Biochemist: The target is the S1 motif domain of polyribonucleotide nucleotidyltransferase from Aquifex aeolicus.

Target sequence: GDVYEGKVVRVEPYGAFIEYAPGKVGLLHVSKMKERVKDARQKYKVGDVVKVKVVEIDEQGRPKFTDDV

Starting nanobody: EVQLLESGGGEVQPGGSLRLSCAASGFTLSSYNMSWYRQAPGKQREWVSTIYTDGSTNYAESVKGRFTISRDNAKNTLYLQMSSLRAEDTAVYYCARLVFRFEGPGVDLIPDVWGQGTLVTVKP

Computed backbone of the complex, before any changes:
């Protein structure tokens, strides 16, 4: 449930990768975006600063995010 | 051969300023996210600052407002301008090239090339 202010460091059609701490990156998947888009590149670009909230942790301990903060 | 070479370290009084340089060879510096790290005696290496490929920057809380990361793409050189230096800034400073490393569905942004380091000593 933690809220972070992170930086978009990579964007793929399925989601944006957010650096939330030095070298630590989590995924903001299109299915977890408040505004539904078919391609994450329609909403985000590298360099964007975004507030995100942890909605789950994957098997490797990496956070998955939502931008519905 | 990919190389990073730091320079500009030295002794400085508290409150002083120093500019570190990191000359890159074997790759185009502006194509990579680049960072400074530092390691004080007896401590683990810690992140200081990153400049991203789009030119945006980020800083460790302990150095915000005092340090500025920048680059000169024509000289293929990364800089760290340090001001208001304190004794706790004493460390060997390293520049690092960052790459994405994918593992399963995840990704990390991690150093793949390090420089040899340059020593900064802030006198007590």
């Amino acid at each position: 449930g933690d809220v972070y202010e992170g930086k978009v460091v990579r964007v793929e059609p399925y989601g944006a990768f957010i650096e939330y701490a030095p070298g630590k990156v989590g995924l903001l998947h299109v299915s977890k975006m408040k505004e539904r888009v078919k391609d994450a590149r329609q909403k985000y670009k590298v360099g964007d600063v975004v507030k995100v909230k942890v909605v789950e942790i994957d098997e490797q301990g990496r956070p998955k995010f939502t931008d519905d903060v | 051969e990919v190389q990073l070479l730091e320079s500009g370290g030295g002794e400085v009084q508290p409150g002083g300023s120093l500019r570190l340089s990191c000359a890159a060879s074997g790759f185009t510096l502006s194509s990579y996210n680049m960072s400074w790290y530092r390691q004080a005696p007896g401590k683990q290496r810690e992140w200081v600052s990153t400049i991203y490929t789009d030119g945006s920057t980020n800083y460790a809380e302990s150095v915000k407002g005092r340090f500025t990361i920048s680059r000169d793409n024509a000289k293929n050189t990364l800089y760290l301008q340090m001001s208001s230096l304190r004794a706790e800034d004493t460390a060997v400073y390293y520049c690092a090239r960052l790459v994405f490393r994918f593992e399963g569905p995840g990704v990390d942004l991690i150093p793949d090339v390090w420089g040899q380091g340059t020593l900064v000593t802030v006198k007590p």

Structural biologist: Every structure and binding effect here is a computed prediction, not a measurement.

Biochemist: How does the nanobody fare with F100M and D108N together?

Structural biologist: In CDR3, F100 rests against the target's V9 and R10, and D108 forms a salt bridge with the target's R62. The variant scores below the start and has no reliable pose. Losing the ring, the charge or both could be responsible.

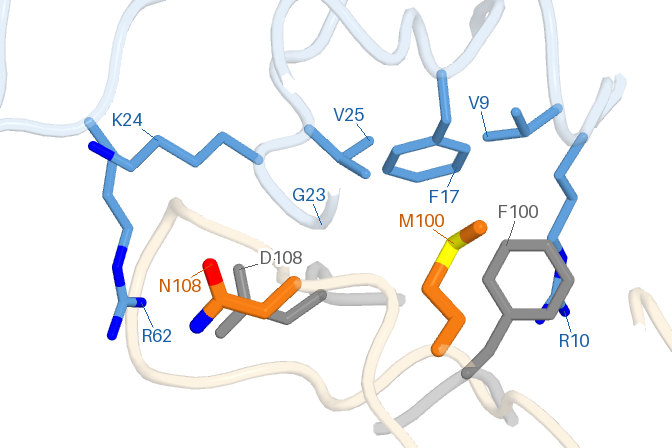
F100M and D108N near target V9, R10 and R62, with old side chains gray, new ones orange and target residues blue. Only one of the repeated predictions is pictured each time, with dashes for its possible hydrogen bonds; the text counts only contacts that most of the models share.

Biochemist: What about F102D?

Structural biologist: F102, also in CDR3, lies against target R10. This variant scores about level with the start, which remains the current lead. D102 makes a salt bridge with R10 while the binder's E103 loses its own with R62, so the two effects may cancel.

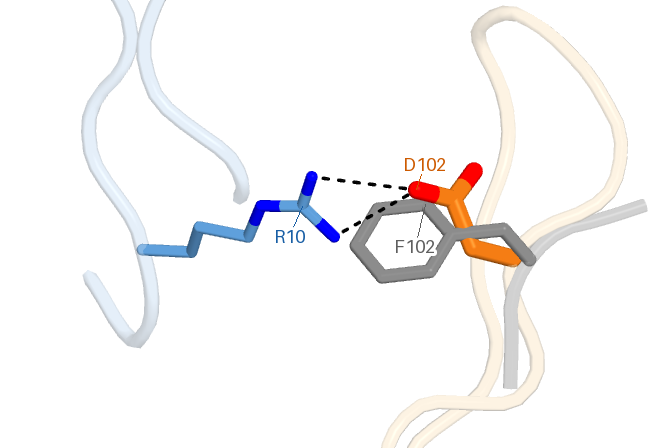
F102D beside target R10.

Biochemist: And a larger ring, F100W?

Structural biologist: Replacing the phenylalanine on target V9 and R10 this way is expected to give a weaker binder. Its placement is uncertain, but tryptophan may be too bulky here.

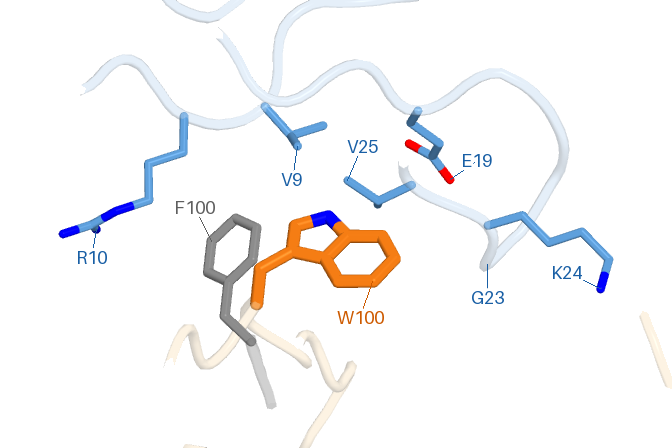
F100W with target V9, R10 and E19.

Biochemist: What does G106A do?

Structural biologist: G106 in CDR3 only grazes target R62. Alanine scores much the same and is not kept. It also grazes R62, but the pose shifts: the binder's Y52 trades packing against K7 and V9 for P22 and G23, its F100 reaches E19, and its framework W47 leaves P22. These exchanges may balance out.

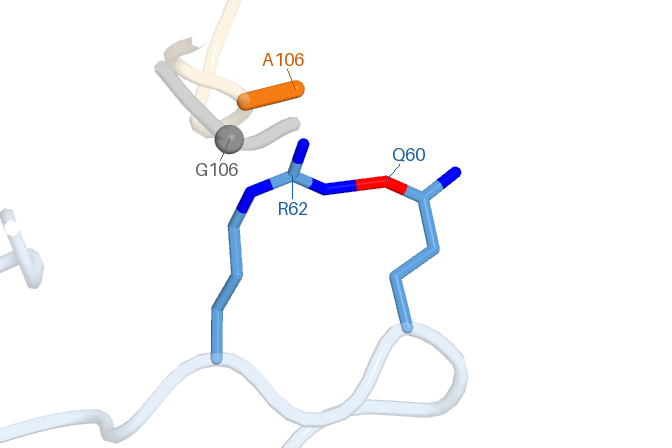
G106A near target Q60 and R62.

Biochemist: Suppose we make F100V?

Structural biologist: The ring against target V9 and R10 becomes a short, branched side chain, and the variant scores below the current lead. No dependable pose emerges. Since tryptophan also falls short, the site may prefer phenylalanine's particular size and shape.

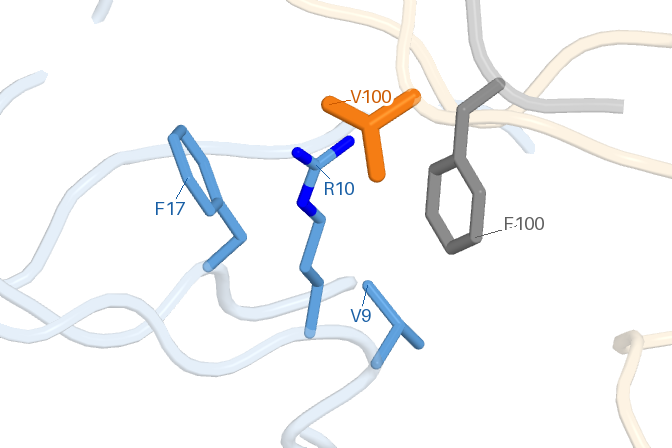
F100V with target V9, R10 and F17.

Biochemist: How about D108E?

Structural biologist: This lengthens the acid paired with target R62. The variant scores on a par with the current lead and is not adopted. Keeping the charge may suffice, though the pose is too uncertain to confirm a salt bridge.

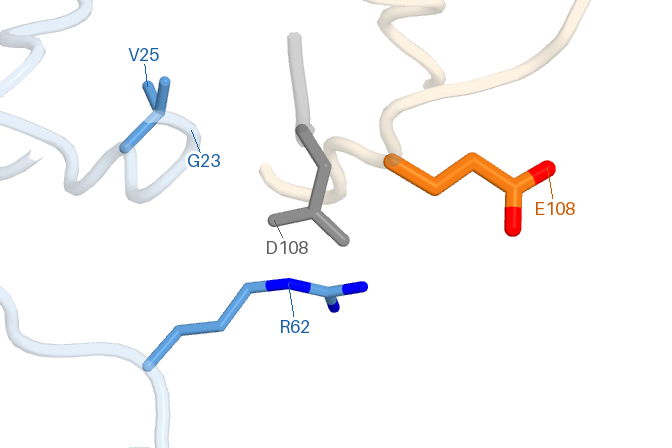
D108E with target G23, V25 and R62.

Biochemist: In CDR2, what happens with Y52D?

Structural biologist: Y52 contacts target K7, V9 and E19, and hydrogen bonds to E19. The variant is expected to be a weaker binder. It cannot be placed reliably, but aspartate plausibly sacrifices packing and brings a repelling charge near E19.

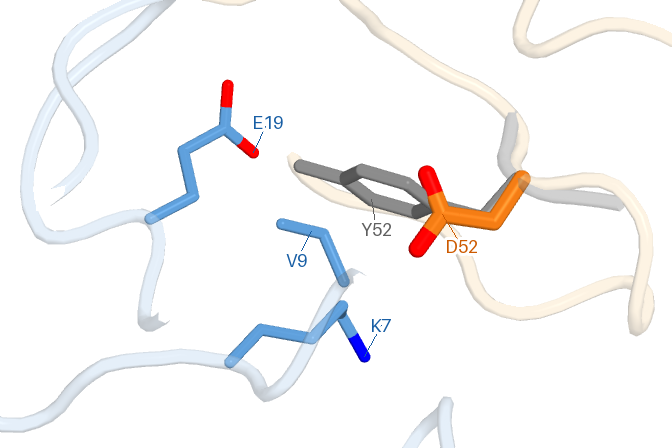
Y52D laid onto the earlier design's pose, with target K7, V9 and E19.

Biochemist: And S56W?

Structural biologist: S56 in CDR2 hydrogen bonds to target K7. Tryptophan scores below it, with no clear pose. Losing the small hydroxyl side chain probably costs that bond.

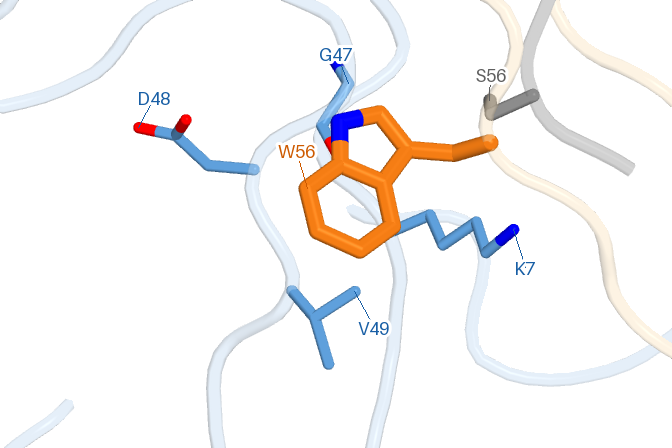
S56W near target K7, G47, D48 and V49.

Biochemist: What about Y52F?

Structural biologist: This keeps the ring that meets target K7, V9 and E19 but removes its hydroxyl. It scores about the same, so the current lead stays. The geometry is unresolved, yet the contrast with aspartate suggests the ring matters more than the hydrogen bond to E19.

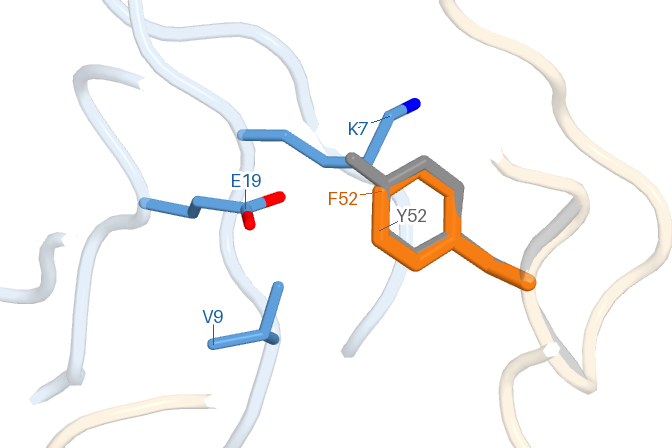
Y52F laid onto the earlier design's pose, with target K7, V9 and E19.

Biochemist: In CDR3, how does L109S compare?

Structural biologist: L109 makes a backbone-to-backbone hydrogen bond with target G23. A weaker binder is expected with serine, and its pose is unsettled. Serine could make the same bond, so that contact doesn't explain the result.

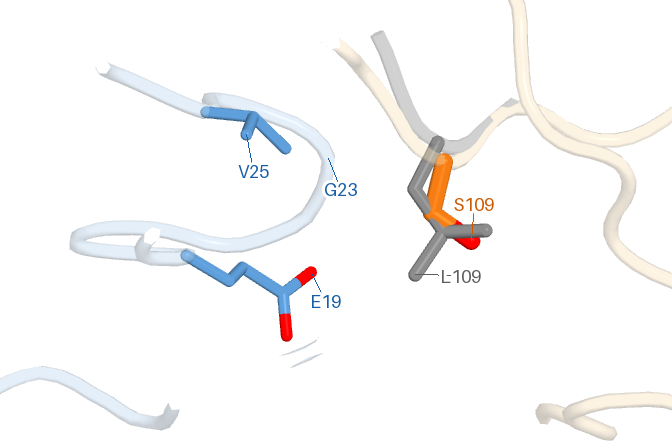
L109S laid onto the earlier design's pose, with target E19, G23 and V25.

Biochemist: What if F102D is combined with V107A?

Structural biologist: F102 lies against target R10, and V107, further along CDR3, against target F17 and V25. The pair scores far above the start and becomes the current lead. D102 now takes over the salt bridge to R62 from the binder's E103, and A107 only brushes F17 and V25. E103 gains a backbone hydrogen bond to R10, and the binder's D108 settles against G23 and K24. F102D alone made little difference, so V107A seems necessary, by itself or in partnership. A smaller side chain may let the loop seat differently.

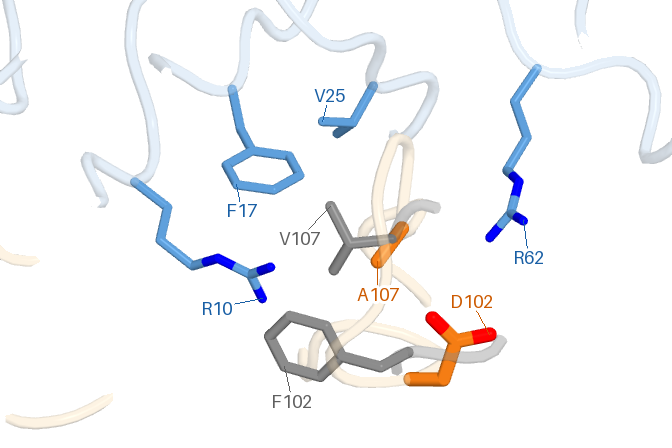
V107A and F102D with target R10, F17, V25 and R62.

Biochemist: From that lead, what does D108S do?

Structural biologist: D108 now touches target G23 and K24, with a salt bridge to K24 and a hydrogen bond to V25's backbone. Serine scores below the current lead. It makes only glancing contact with G23 and V25, and the pose shifts, moving the binder's F100 off V9 and onto F17 and V25. The acid probably helps anchor the loop.

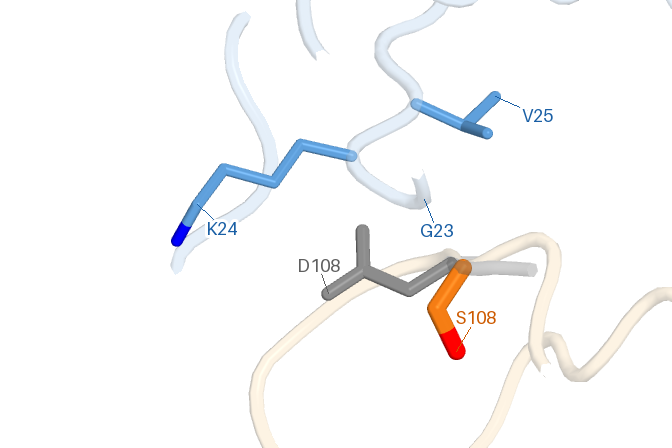
D108S with target G23, K24 and V25.

Biochemist: And F100A with G104S?

Structural biologist: F100 still sits on target V9 and R10, while G104 skims target R10 and F17. This is expected to be a far weaker binder, and no trustworthy pose results. A cost for losing the ring would fit the other variants at 100, but the two changes cannot be separated.

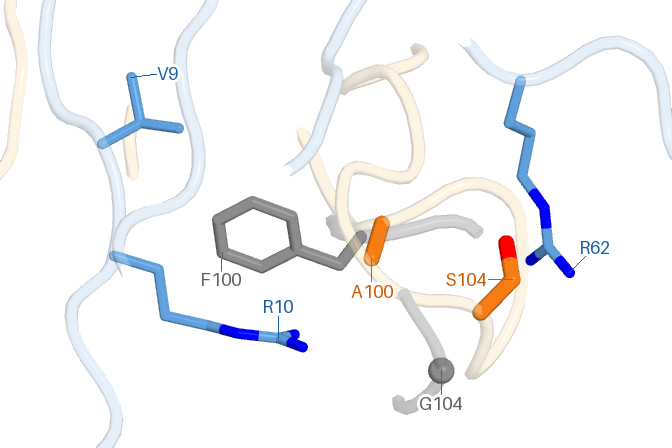
F100A and G104S laid onto the earlier design's pose, with target V9, R10 and R62.

Biochemist: How does G106Q fare?

Structural biologist: Here G106 lightly touches target F17, V25, G26 and R62. The variant scores below the current lead. Glutamine contacts target D58 and R62, with a hydrogen bond to D58 and a backbone one to R62. However, the binder's E103 loses its bond to R10 and its L109 leaves V9, which may outweigh those gains.

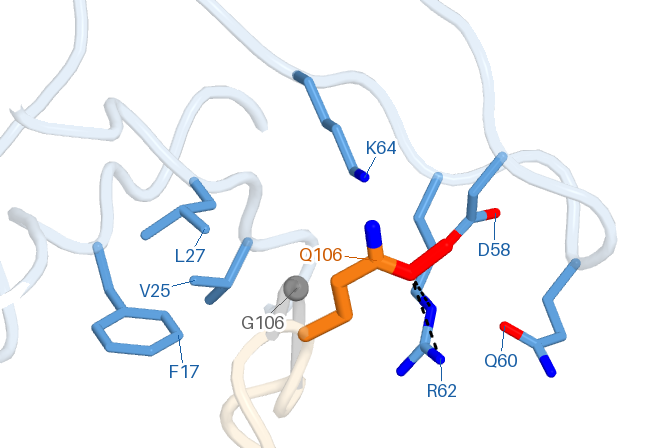
G106Q with target F17, V25, D58 and R62.

Biochemist: What about S56N?

Structural biologist: The serine bonded to target K7 becomes an amide, and the variant scores far below the current lead. Its contacts are uncertain. Both replacements at 56 are larger than serine, so a compact hydroxyl may be what fits.

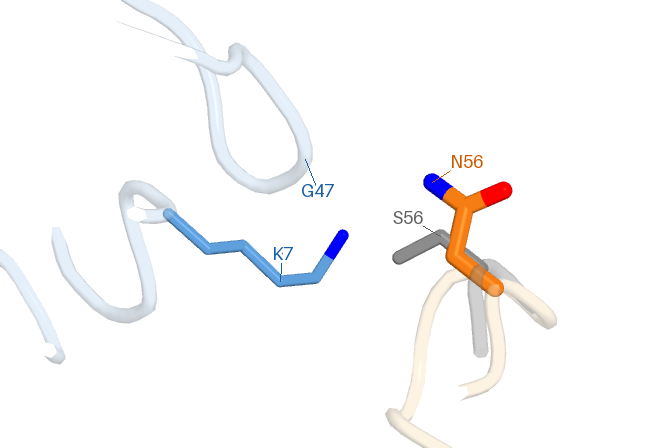
S56N beside target K7 and G47.

Biochemist: And A107L?

Structural biologist: A107 hardly reaches target F17 and V25. With leucine, a far weaker binder is expected. L107 presses against both and makes a backbone hydrogen bond with V25, but the binder's D108 loses its packing on G23 and K24, and its E103 the bond to R10. Those contacts are also absent with valine, suggesting that bulk here displaces the rest of the loop.

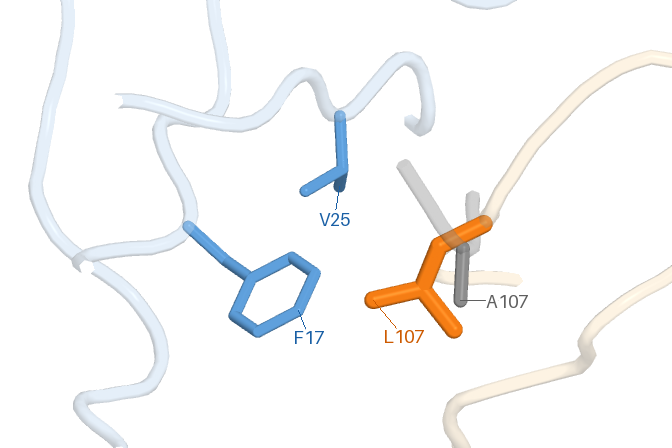
A107L with target F17 and V25.

Biochemist: In CDR1, what does N33F do?

Structural biologist: N33 has no consistent contact with the target. The variant scores far above the current lead and replaces it. F33 lies against target V9 and V46, while the binder's D54 loses contact with V46. An aromatic ring likely suits these nonpolar valines better than polar side chains do.

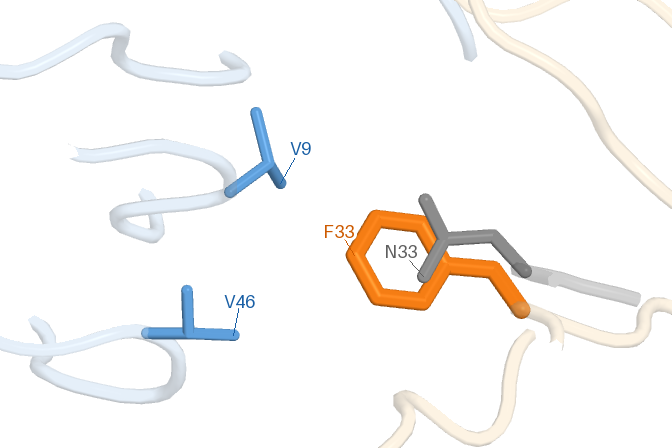
N33F with target V9 and V46.

Biochemist: Which design ranks highest overall?

Structural biologist: The one carrying N33F, F102D and V107A. It scores far above the start, and its interface is predicted with moderate confidence.

Its sequence: EVQLLESGGGEVQPGGSLRLSCAASGFTLSSYFMSWYRQAPGKQREWVSTIYTDGSTNYAESVKGRFTISRDNAKNTLYLQMSSLRAEDTAVYYCARLVFRDEGPGADLIPDVWGQGTLVTVKP

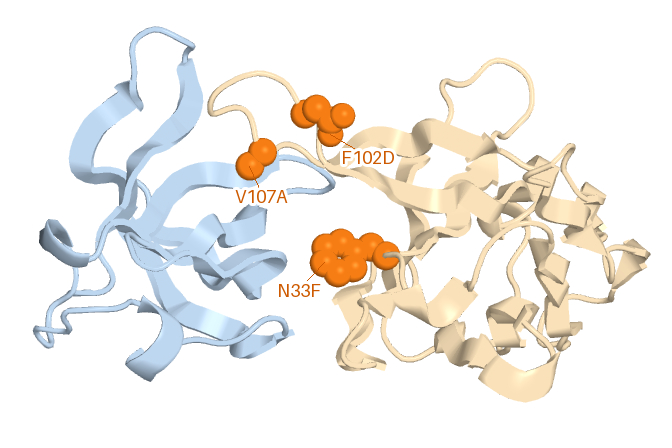
The final complex, with the target pale blue, the binder pale orange and side chains differing from the start as orange spheres.

Biochemist: So what does this target want from a binder?

Structural biologist: The predictions favor aromatic rings around the target's strand residue V9: phenylalanine at binder positions 33 and 100, and tyrosine or phenylalanine at 52. They also favor serine at 56 for target K7, an acid at 108 beside target K24 and V25, and leucine at 109 against target V9 and G23. Framework W47 rests on target P22, though no variant tests it.

In CDR3, small residues are preferred at 106 and 107. Aspartate at 102 is compatible, but has no demonstrated benefit alone, and its salt bridge is not among the final contacts. The predictions argue against removing the rings, enlarging 56 or 100, and adding bulk at 106 or 107, where new local contacts appear to come at the expense of the rest of the loop.